# Nanobody variants against ribosomal protein bS20

The target is the bacterial small ribosomal subunit protein bS20: MANTRSAMKRIKQNEKRRLRNRAARSTIRSALKTARTAAAEKSPQSKEVVLEAIRVLDRAVSRGIIHRNTAARKKSALARSVPR

The starting nanobody, numbered sequentially along its chain: EVQLVESGGGVVQPGGSLRLSCAASGFTLGIYGMYWYRQAAGIERELIASIEGDGDIPYVDSVKGRFTISRDNSENTMYLQMNSLRAEDTGLYYCAKPSERDFFRPNPYNLNQLVWGQGTLVTVSS

Predicted complex (target, then binder):
């Protein structure tokens, strides 16, 4: 059983990564909700809020939290939701 | 430039109420988790309330039922409504947010991770 300690370490690291990613996805959902609400209400700040939410999605891709194709679809929807 | 500016502190009698404001500039307040802290003389800053990214709003036991955190995204401002104030509520009150580096892993108990306002003084005395 020479690898029991290594196997337990790998399991613990995978659980830690999974918990971290769940928290990060909750943060992303909150940012997207805030941006969608601002766009739907046509608030004066909606373009700024949408751009900031787009930055959140870009950082999430670079951190490996979401896939780039998922982010691209969400960014496109956000960009269409506010005036040019 | 990111700034947080607290206001609304003052002198109030026990049992009174105050509403603190945390005005934000340089970022969109509704995108971040946001926190309220207080610091009594001789004590470290203490987390008392937060608005978390998942919509959870935890309070420490000593303020539950008396303090209400809220925010107004159109004003880019967070509030702390403090009712039934007590002498032990006296202190400096700060708002804070996670830094950009720590946005996805915020820890409101690691004070070095946070961007701070200047504080507003609340004094509860007869």
């Amino acid at each position: 059983m020479a690898n029991t300690r290594s196997a337990m370490k790998r399991i613990k690291q995978n659980e830690k990564r999974r918990l971290r990613n769940r928290a990060a996805r909750s943060t992303i959902r909150s940012a997207l909700k805030t941006a969608r609400t601002a766009a739907a209400e046509k608030s004066p700040q909606s373009k700024e809020v949408v751009l900031e939410a787009i930055r959140v999605l870009d950082r999430a891709v670079s951190r490996g939290i979401i896939h780039r194709n998922t982010a691209a679809r969400k960014k496109s929807a956000l960009a269409r939701s506010v005036p040019r | 430039e990111v700034q947080l500016v607290e206001s609304g502190g003052g002198v109030v009698q026990p049992g009174g109420s105050l509403r603190l404001s945390c005005a934000a500039s340089g970022f969109t307040l509704g995108i971040y988790g946001m926190y309220w802290y207080r610091q009594a003389a001789g004590i470290e800053r203490e987390l008392i309330a937060s608005i978390e990214g998942d919509g959870d709003i935890p309070y420490v036991d000593s303020v539950k039922g008396r303090f209400t955190i809220s925010r107004d995204n159109s004003e880019n401002t967070m509030y702390l409504q403090m009712n039934s104030l007590r002498a032990e509520d006296t202190g400096l009150y700060y708002c804070a947010k996670p830094s950009e580096r720590d946005f996805f892993r915020p820890n409101p108990y690691n004070l070095n991770q946070l961007v701070w306002g200047q504080g507003t003084l609340v004094t509860v005395s007869s």

Every structure and outcome here is a computed prediction, and no binding has been measured.

## 1. p.Glu100Lys

Is p.Glu100Lys positive, negative or neutral for predicted affinity? Neutral, most likely, so the starting design remains the parent sequence. In the binder's CDR3 loop, Glu100 forms a salt bridge with target Arg59, whereas lysine makes a backbone hydrogen bond to it. Binder Tyr32 also gains a hydrogen bond to target Glu52, and these bonds may offset the lost charge pair.

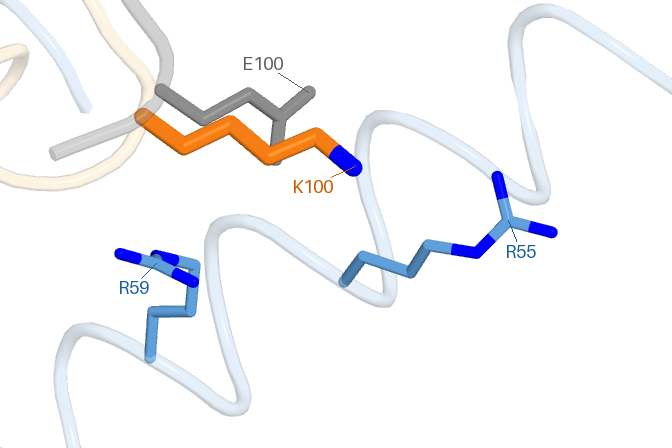
p.Glu100Lys, with the old side chain gray, the new one orange, and target Arg55 and Arg59 blue. The close-ups each come from a single predicted structure, whose polar contacts are dashed; only those that persist from model to model count as bonds in the text.

## 2. p.Tyr32Ala

What is the expected affinity change for p.Tyr32Ala? None to speak of, and the replacement is left out. Tyr32, in CDR1, only grazes target Glu52 and Arg59, and alanine makes no lasting contact. The ring seems to contribute little in this sequence.

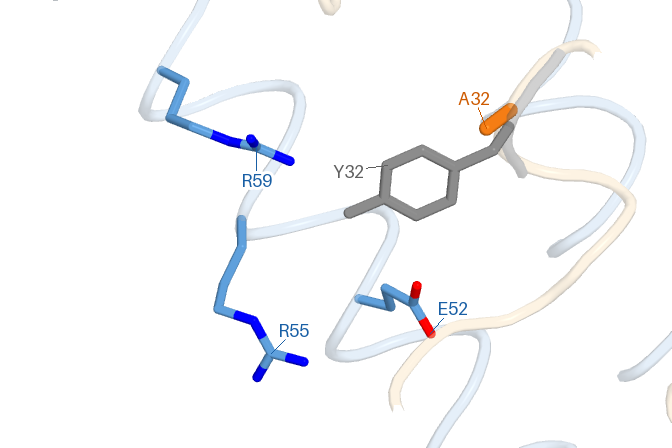
p.Tyr32Ala beside target Glu52, Arg55 and Arg59.

## 3. p.Phe103Ile

Is p.Phe103Ile predicted to bind more weakly than the parent sequence, or more strongly? Much more strongly, and it becomes the parent sequence. Both CDR3 side chains rest against target Thr27 and Val56, but the mutant adds a backbone hydrogen bond to Thr27. Binder Ile31 and Tyr32 also gain hydrogen bonds to target Ser30 and Glu52, although binder Phe104 loses touch with target Ile28. The smaller side chain may let both loops settle closer.

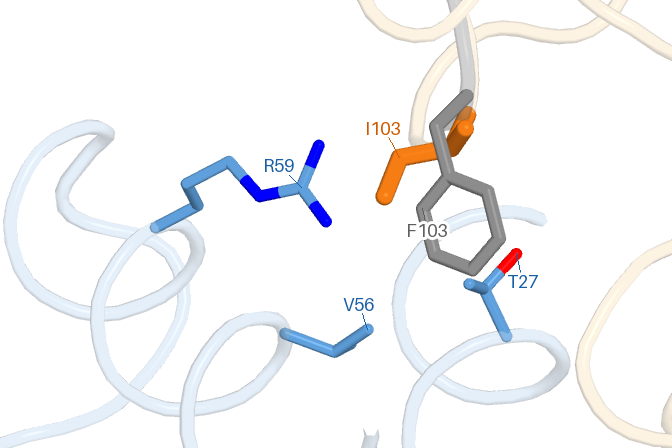
p.Phe103Ile with target Thr27, Val56 and Arg59.

## 4. p.Ile31Asn

If p.Ile31Asn is introduced, is binding predicted to drop? Yes, sharply, so isoleucine stays. This CDR1 residue lies against target Ala31, Thr34 and Glu52 and makes a backbone hydrogen bond to Ser30. The mutant cannot be placed reliably, so its contacts are unknown, but a polar amide plausibly suits this patch poorly.

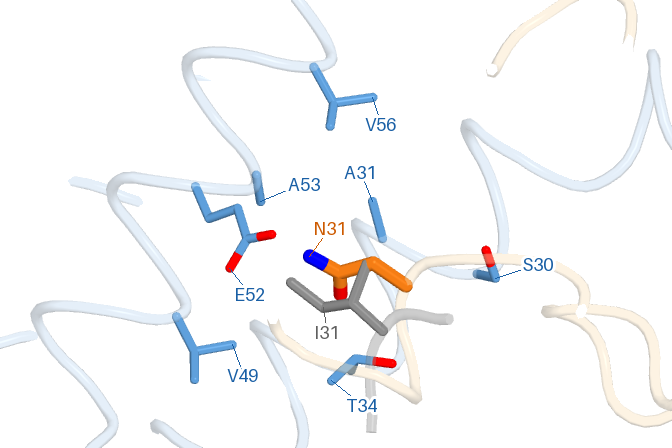
p.Ile31Asn near target Ser30, Ala31, Thr34 and Glu52.

## 5. p.Gly30Thr

Does p.Gly30Thr help predicted affinity, hurt it or do neither? Probably neither, and glycine is retained. In CDR1, threonine keeps the backbone hydrogen bond to target Thr34 and adds one through its side chain. The bond to target Ser30 disappears, as does binder Thr28's packing against target Val49, while binder Asp54 gains a salt bridge to target Arg29. Gains and losses appear to cancel.

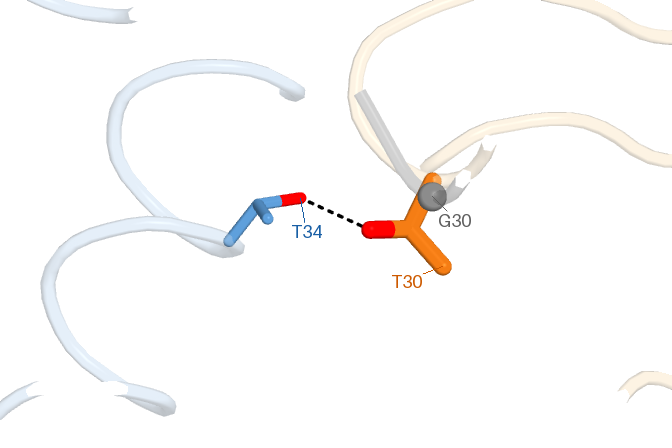
p.Gly30Thr beside target Thr34, with the old binder laid onto the new pose.

## 6. p.Thr28Ile/p.Phe104Leu

What change in affinity is expected from p.Thr28Ile/p.Phe104Leu? A large decrease, so neither replacement is kept. In CDR1, isoleucine still touches target Val49 but loses Thr28's hydrogen bonds to target Glu52. In CDR3, Phe104 spans target Ala24, Thr27, Val56, Arg59, Ala60, Arg63 and Ile65, and leucine gives up Ala24, Val56 and Arg63. Either loss could matter.

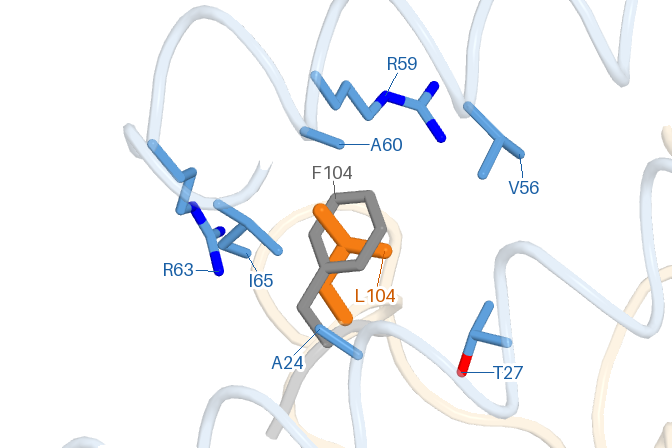
p.Phe104Leu among target Ala24, Val56, Arg59, Arg63 and Ile65.

## 7. p.Asp54Tyr/p.Phe104Asn

Would p.Asp54Tyr/p.Phe104Asn weaken or strengthen modelled binding? It weakens it greatly, and the parent sequence stands. In CDR2, tyrosine trades Asp54's backbone hydrogen bond to target Ser26 for packing against Arg29 and Lys33. Binder Asn104 hydrogen bonds to the backbone of target Val56 and Ala60 but covers less of the patch than phenylalanine. Those bonds may be poor compensation for the ring, though the replacements' effects cannot be separated.

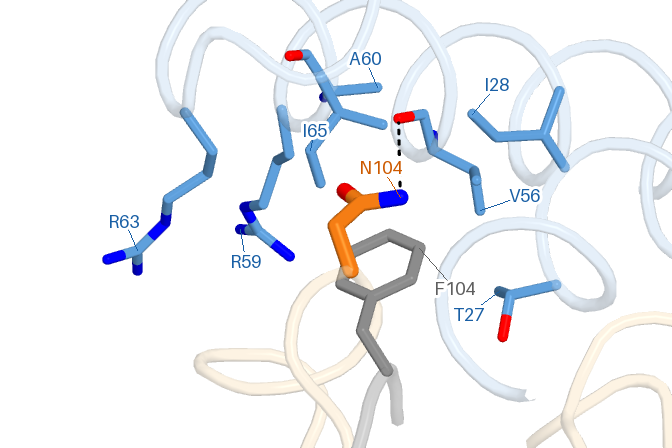
p.Phe104Asn with target Val56, Arg59, Ala60 and Ile65.

## 8. p.Ile31Asp

With p.Ile31Asp in place, is binding predicted to fall? Yes, steeply, and the mutant is set aside. No dependable bound arrangement emerges. A carboxylate is costly to remove from water, which probably makes it unsuitable where isoleucine meets target Ala31 and Thr34, especially beside the target's negatively charged Glu52.

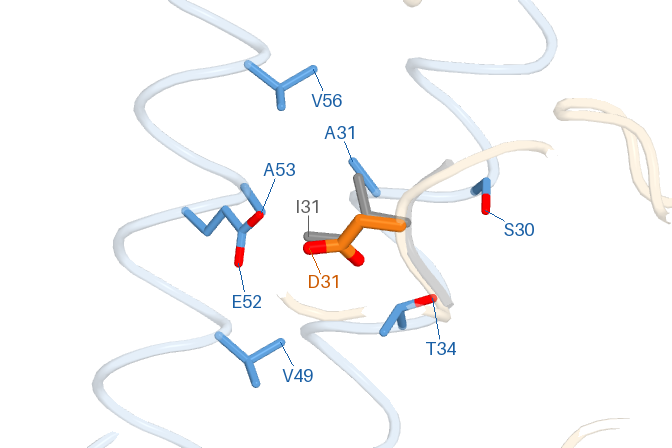
p.Ile31Asp laid onto the earlier design's pose, near target Ala31, Thr34 and Glu52.

## 9. p.Asp56Arg/p.Gln113Ser

Is the computed effect of p.Asp56Arg/p.Gln113Ser on affinity positive, negative or nil? Positive, and both replacements join the parent sequence. Neither binder position, 56 in CDR2 or 113 in CDR3, touches the target consistently before or after. The contacts do not explain the gain, and neither replacement can be credited alone.

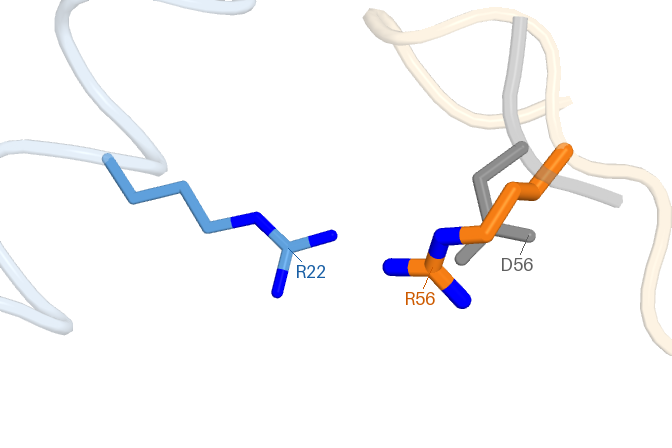
p.Asp56Arg shown with target Arg22.

## 10. p.Ile31Leu

How is affinity expected to change with p.Ile31Leu? It decreases, so Ile31 stays. Leucine still meets target Ala31, Thr34 and Glu52 and even reaches Ala53, but the backbone hydrogen bond to Ser30 is lost. Since the side chains are isomers, shape appears to matter here as well as hydrophobicity.

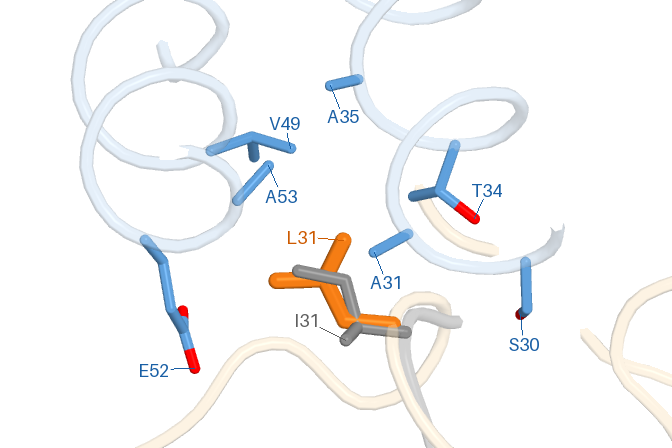
p.Ile31Leu among target Ser30, Ala31, Thr34, Glu52 and Ala53.

## 11. p.Asp54Thr/p.Phe104Trp

Should we expect p.Asp54Thr/p.Phe104Trp to bind more weakly or more strongly? Far more weakly, and both replacements are dropped. Binder residue 54 only brushes target Ser26 either way. Tryptophan keeps Phe104's packing partners and adds target Ile28, but the parent sequence's backbone hydrogen bonds from binder Phe104 to target Ala24 and from binder Arg101 to target Arg63 vanish. The larger ring may displace CDR3, though a cost from Thr54 cannot be excluded.

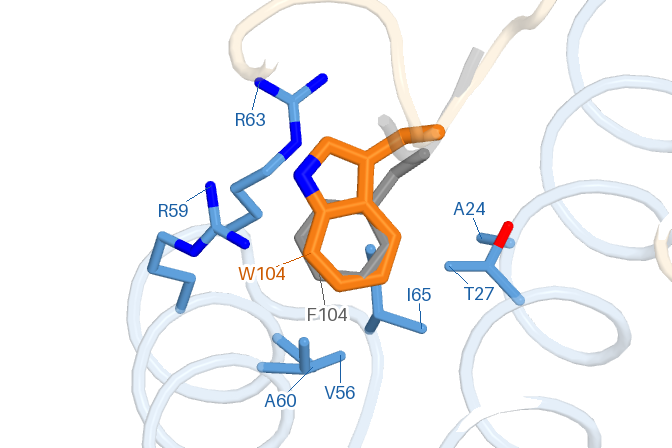
p.Phe104Trp with target Ala24, Thr27, Val56 and Arg63.

## 12. p.Ile31Gly

If the binder carries p.Ile31Gly, does predicted binding drop? Yes, by a wide margin, leaving the parent sequence unchanged. The mutant's position on the target is too uncertain to interpret. Glycine removes the side chain that meets target Ala31, Thr34 and Glu52, and it may also loosen CDR1.

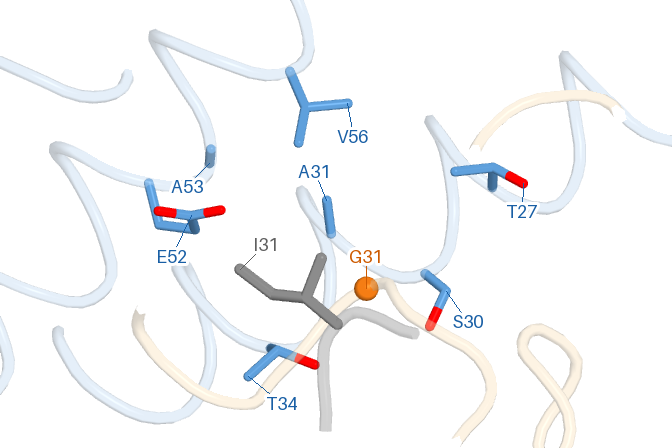
p.Ile31Gly near target Ala31, Thr34 and Glu52.

## 13. p.Phe104Leu

Is p.Phe104Leu alone favorable, unfavorable or neutral for predicted affinity? Unfavorable, so phenylalanine remains. Leucine picks up target Ile28 but loses Val56, Arg63 and the backbone hydrogen bond to Ala24. Binder Glu100 also switches its salt bridge from target Arg59 to Arg55. Leucine probably fills the site less well than the ring. The steeper decline in mutant 6 hints at an added cost from p.Thr28Ile, although the parent sequences differ.

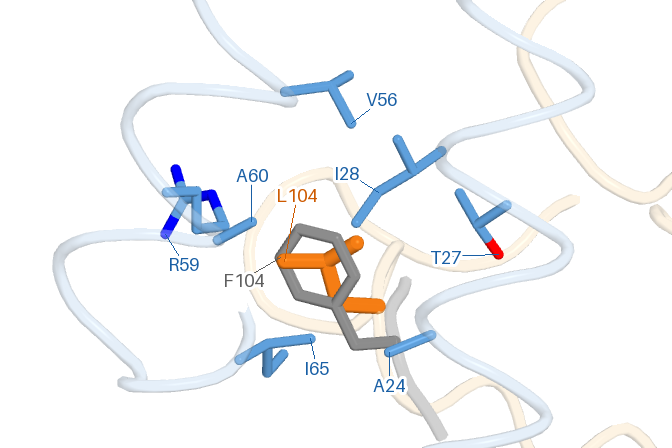
p.Phe104Leu beside target Ala24, Ile28, Val56 and Arg59.

## 14. p.Glu100Ile

What is p.Glu100Ile expected to do to affinity? Lower it, so glutamate is kept. Glu100 engages target Arg59 through packing, a salt bridge and a backbone hydrogen bond, while isoleucine only skims Arg55, Val56 and Arg59. The binder shifts and loses backbone hydrogen bonds to target Ser30 and Thr27. Because lysine is tolerated in the starting design, a long polar side chain may matter more than negative charge itself.

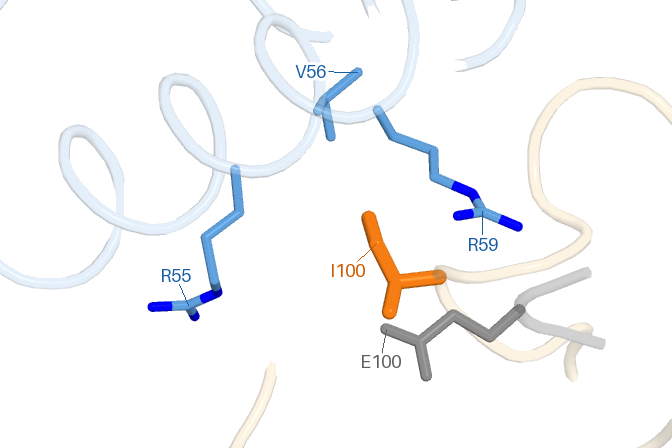
p.Glu100Ile with target Arg55, Val56 and Arg59.

## 15. p.Ile31Val

Is modelled binding weaker or stronger with p.Ile31Val? Weaker, and the replacement is not adopted. Valine keeps target Ala31 and Glu52 but loses Thr34 and the backbone hydrogen bond to Ser30. Binder Thr28 also loses its hydrogen bonds to target Glu52. Isoleucine's extra carbon seems to help seat the surrounding loop.

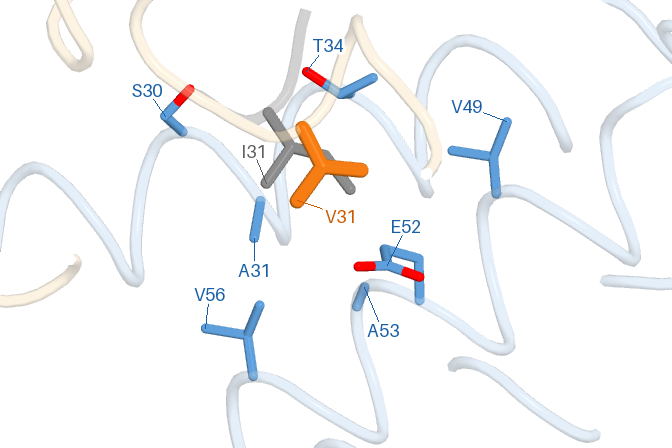
p.Ile31Val among target Ser30, Ala31, Thr34 and Glu52.

## 16. p.Ile103Glu

Is binding predicted to drop once p.Ile103Glu is introduced? No, it stays about level, and the parent sequence keeps isoleucine. Ile103's only steady contact in this background is a backbone hydrogen bond to target Thr27. Glutamate preserves it and adds salt bridges to target Arg59 and Arg63, whose benefit may be spent on stripping water from the charges.

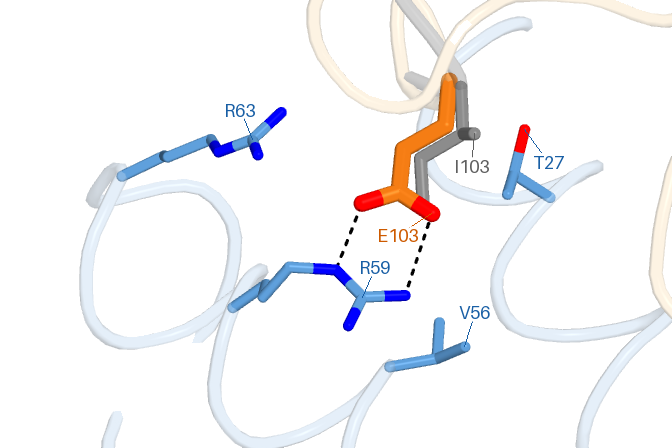
p.Ile103Glu beside target Thr27, Arg59 and Arg63.

## 17. p.Tyr32Phe/p.Pro106Ala

Does p.Tyr32Phe/p.Pro106Ala rate as positive, negative or neutral for computed affinity? Strongly negative, so neither is carried forward. Without the hydroxyl, binder residue 32 loses its hydrogen bond to target Glu52. In CDR3, alanine loses Pro106's glancing contact with target Ala23, and binder Phe104 loses its backbone bond to target Ala24. The earlier tolerance of p.Tyr32Ala points toward the proline, but Tyr32 lacks its hydrogen bond in that background, so both could contribute.

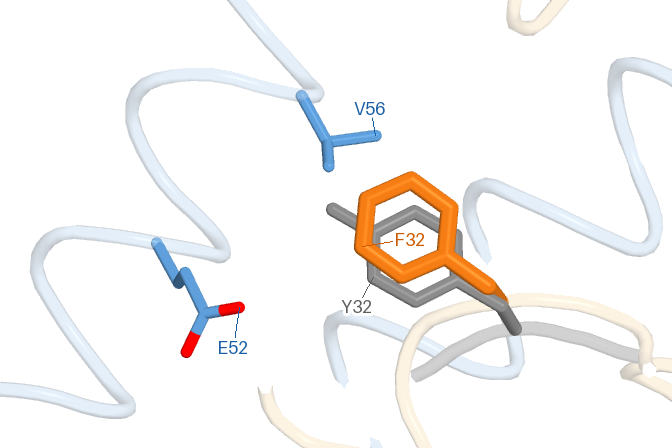
p.Tyr32Phe with target Glu52 and Val56.

## 18. p.Pro106Lys

What affinity change is expected for p.Pro106Lys? A decrease, so proline stays. Lysine swaps a faint contact with target Ala23 for another with Thr27. As in the previous mutant, binder Phe104 loses its backbone bond to target Ala24, and binder Arg105 approaches the similarly charged target Arg63. Proline's rigidity may hold the loop in a useful shape.

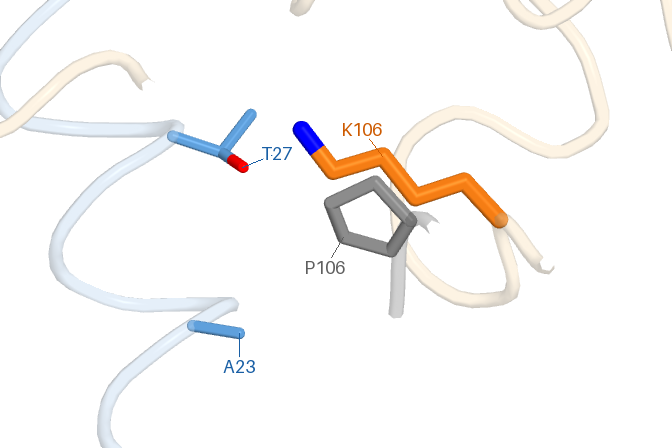
p.Pro106Lys near target Ala23 and Thr27.

## 19. p.Gly53Ala

Is p.Gly53Ala predicted to bind less tightly than the parent sequence, or more? More tightly, and the replacement is kept. In CDR2, glycine makes only light contact with target Ser26 and Ser30, whereas alanine sits against Ser26. Binder Phe104 also regains target Ile28. The added methyl group probably fills a small gap.

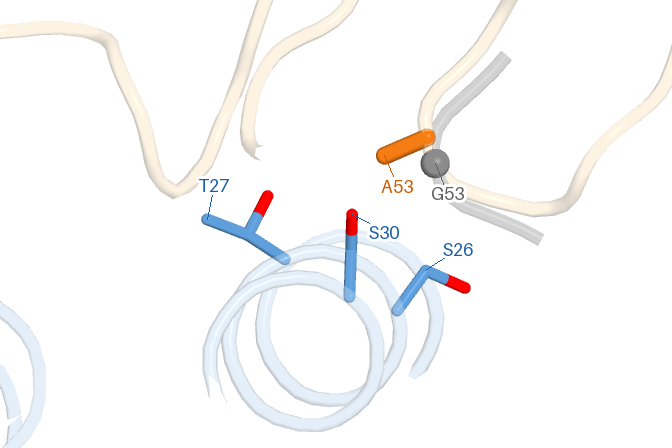
p.Gly53Ala beside target Ser26, Thr27 and Ser30.

## What bS20 wants from a binder

The best design carries p.Gly53Ala/p.Asp56Arg/p.Phe103Ile/p.Gln113Ser. Its interface is confidently modelled, and it is predicted to bind far better than the start.

Its sequence: EVQLVESGGGVVQPGGSLRLSCAASGFTLGIYGMYWYRQAAGIERELIASIEADGRIPYVDSVKGRFTISRDNSENTMYLQMNSLRAEDTGLYYCAKPSERDIFRPNPYNLNSLVWGQGTLVTVSS

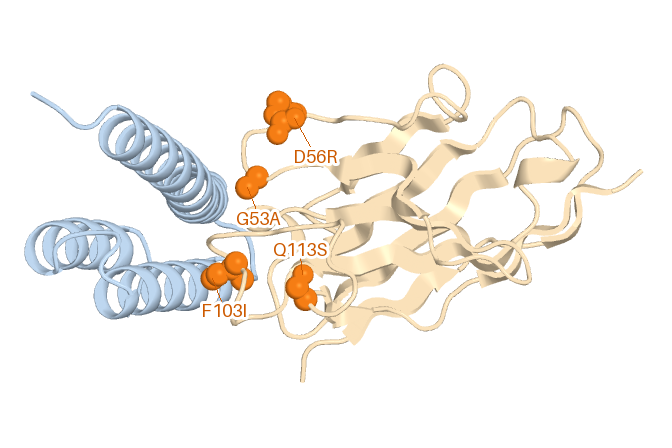
The whole final complex, with the target pale blue, the binder pale orange and side chains that differ from the start as orange spheres.

The predictions favor two closely fitted hydrophobic anchors on the target's helices. Binder Ile31 meets target Ala31, Thr34 and Glu52, where leucine and valine fall short and asparagine, aspartate and glycine fare far worse. Binder Phe104 covers the patch around target Ala24, Ile28, Val56 and Ile65. Leucine is less favored there, and asparagine and tryptophan appear only in poorly performing double mutants.

Around these anchors, the favored binder has Thr28 and Tyr32 hydrogen bonding to target Glu52, a long polar residue at 100 facing target Arg59, and a small alanine at 53 against target Ser26. At binder position 103, isoleucine is preferred to phenylalanine, and glutamate does about as well, with both allowing a backbone bond to target Thr27. The predictions also favor binder Pro106 and, as a pair, Arg56 and Ser113, despite little direct contact.

They argue against resizing either anchor or making it polar, placing isoleucine at 100, and accepting extra side-chain contacts at the expense of the backbone hydrogen bonds to target Ala24, Thr27 and Ser30.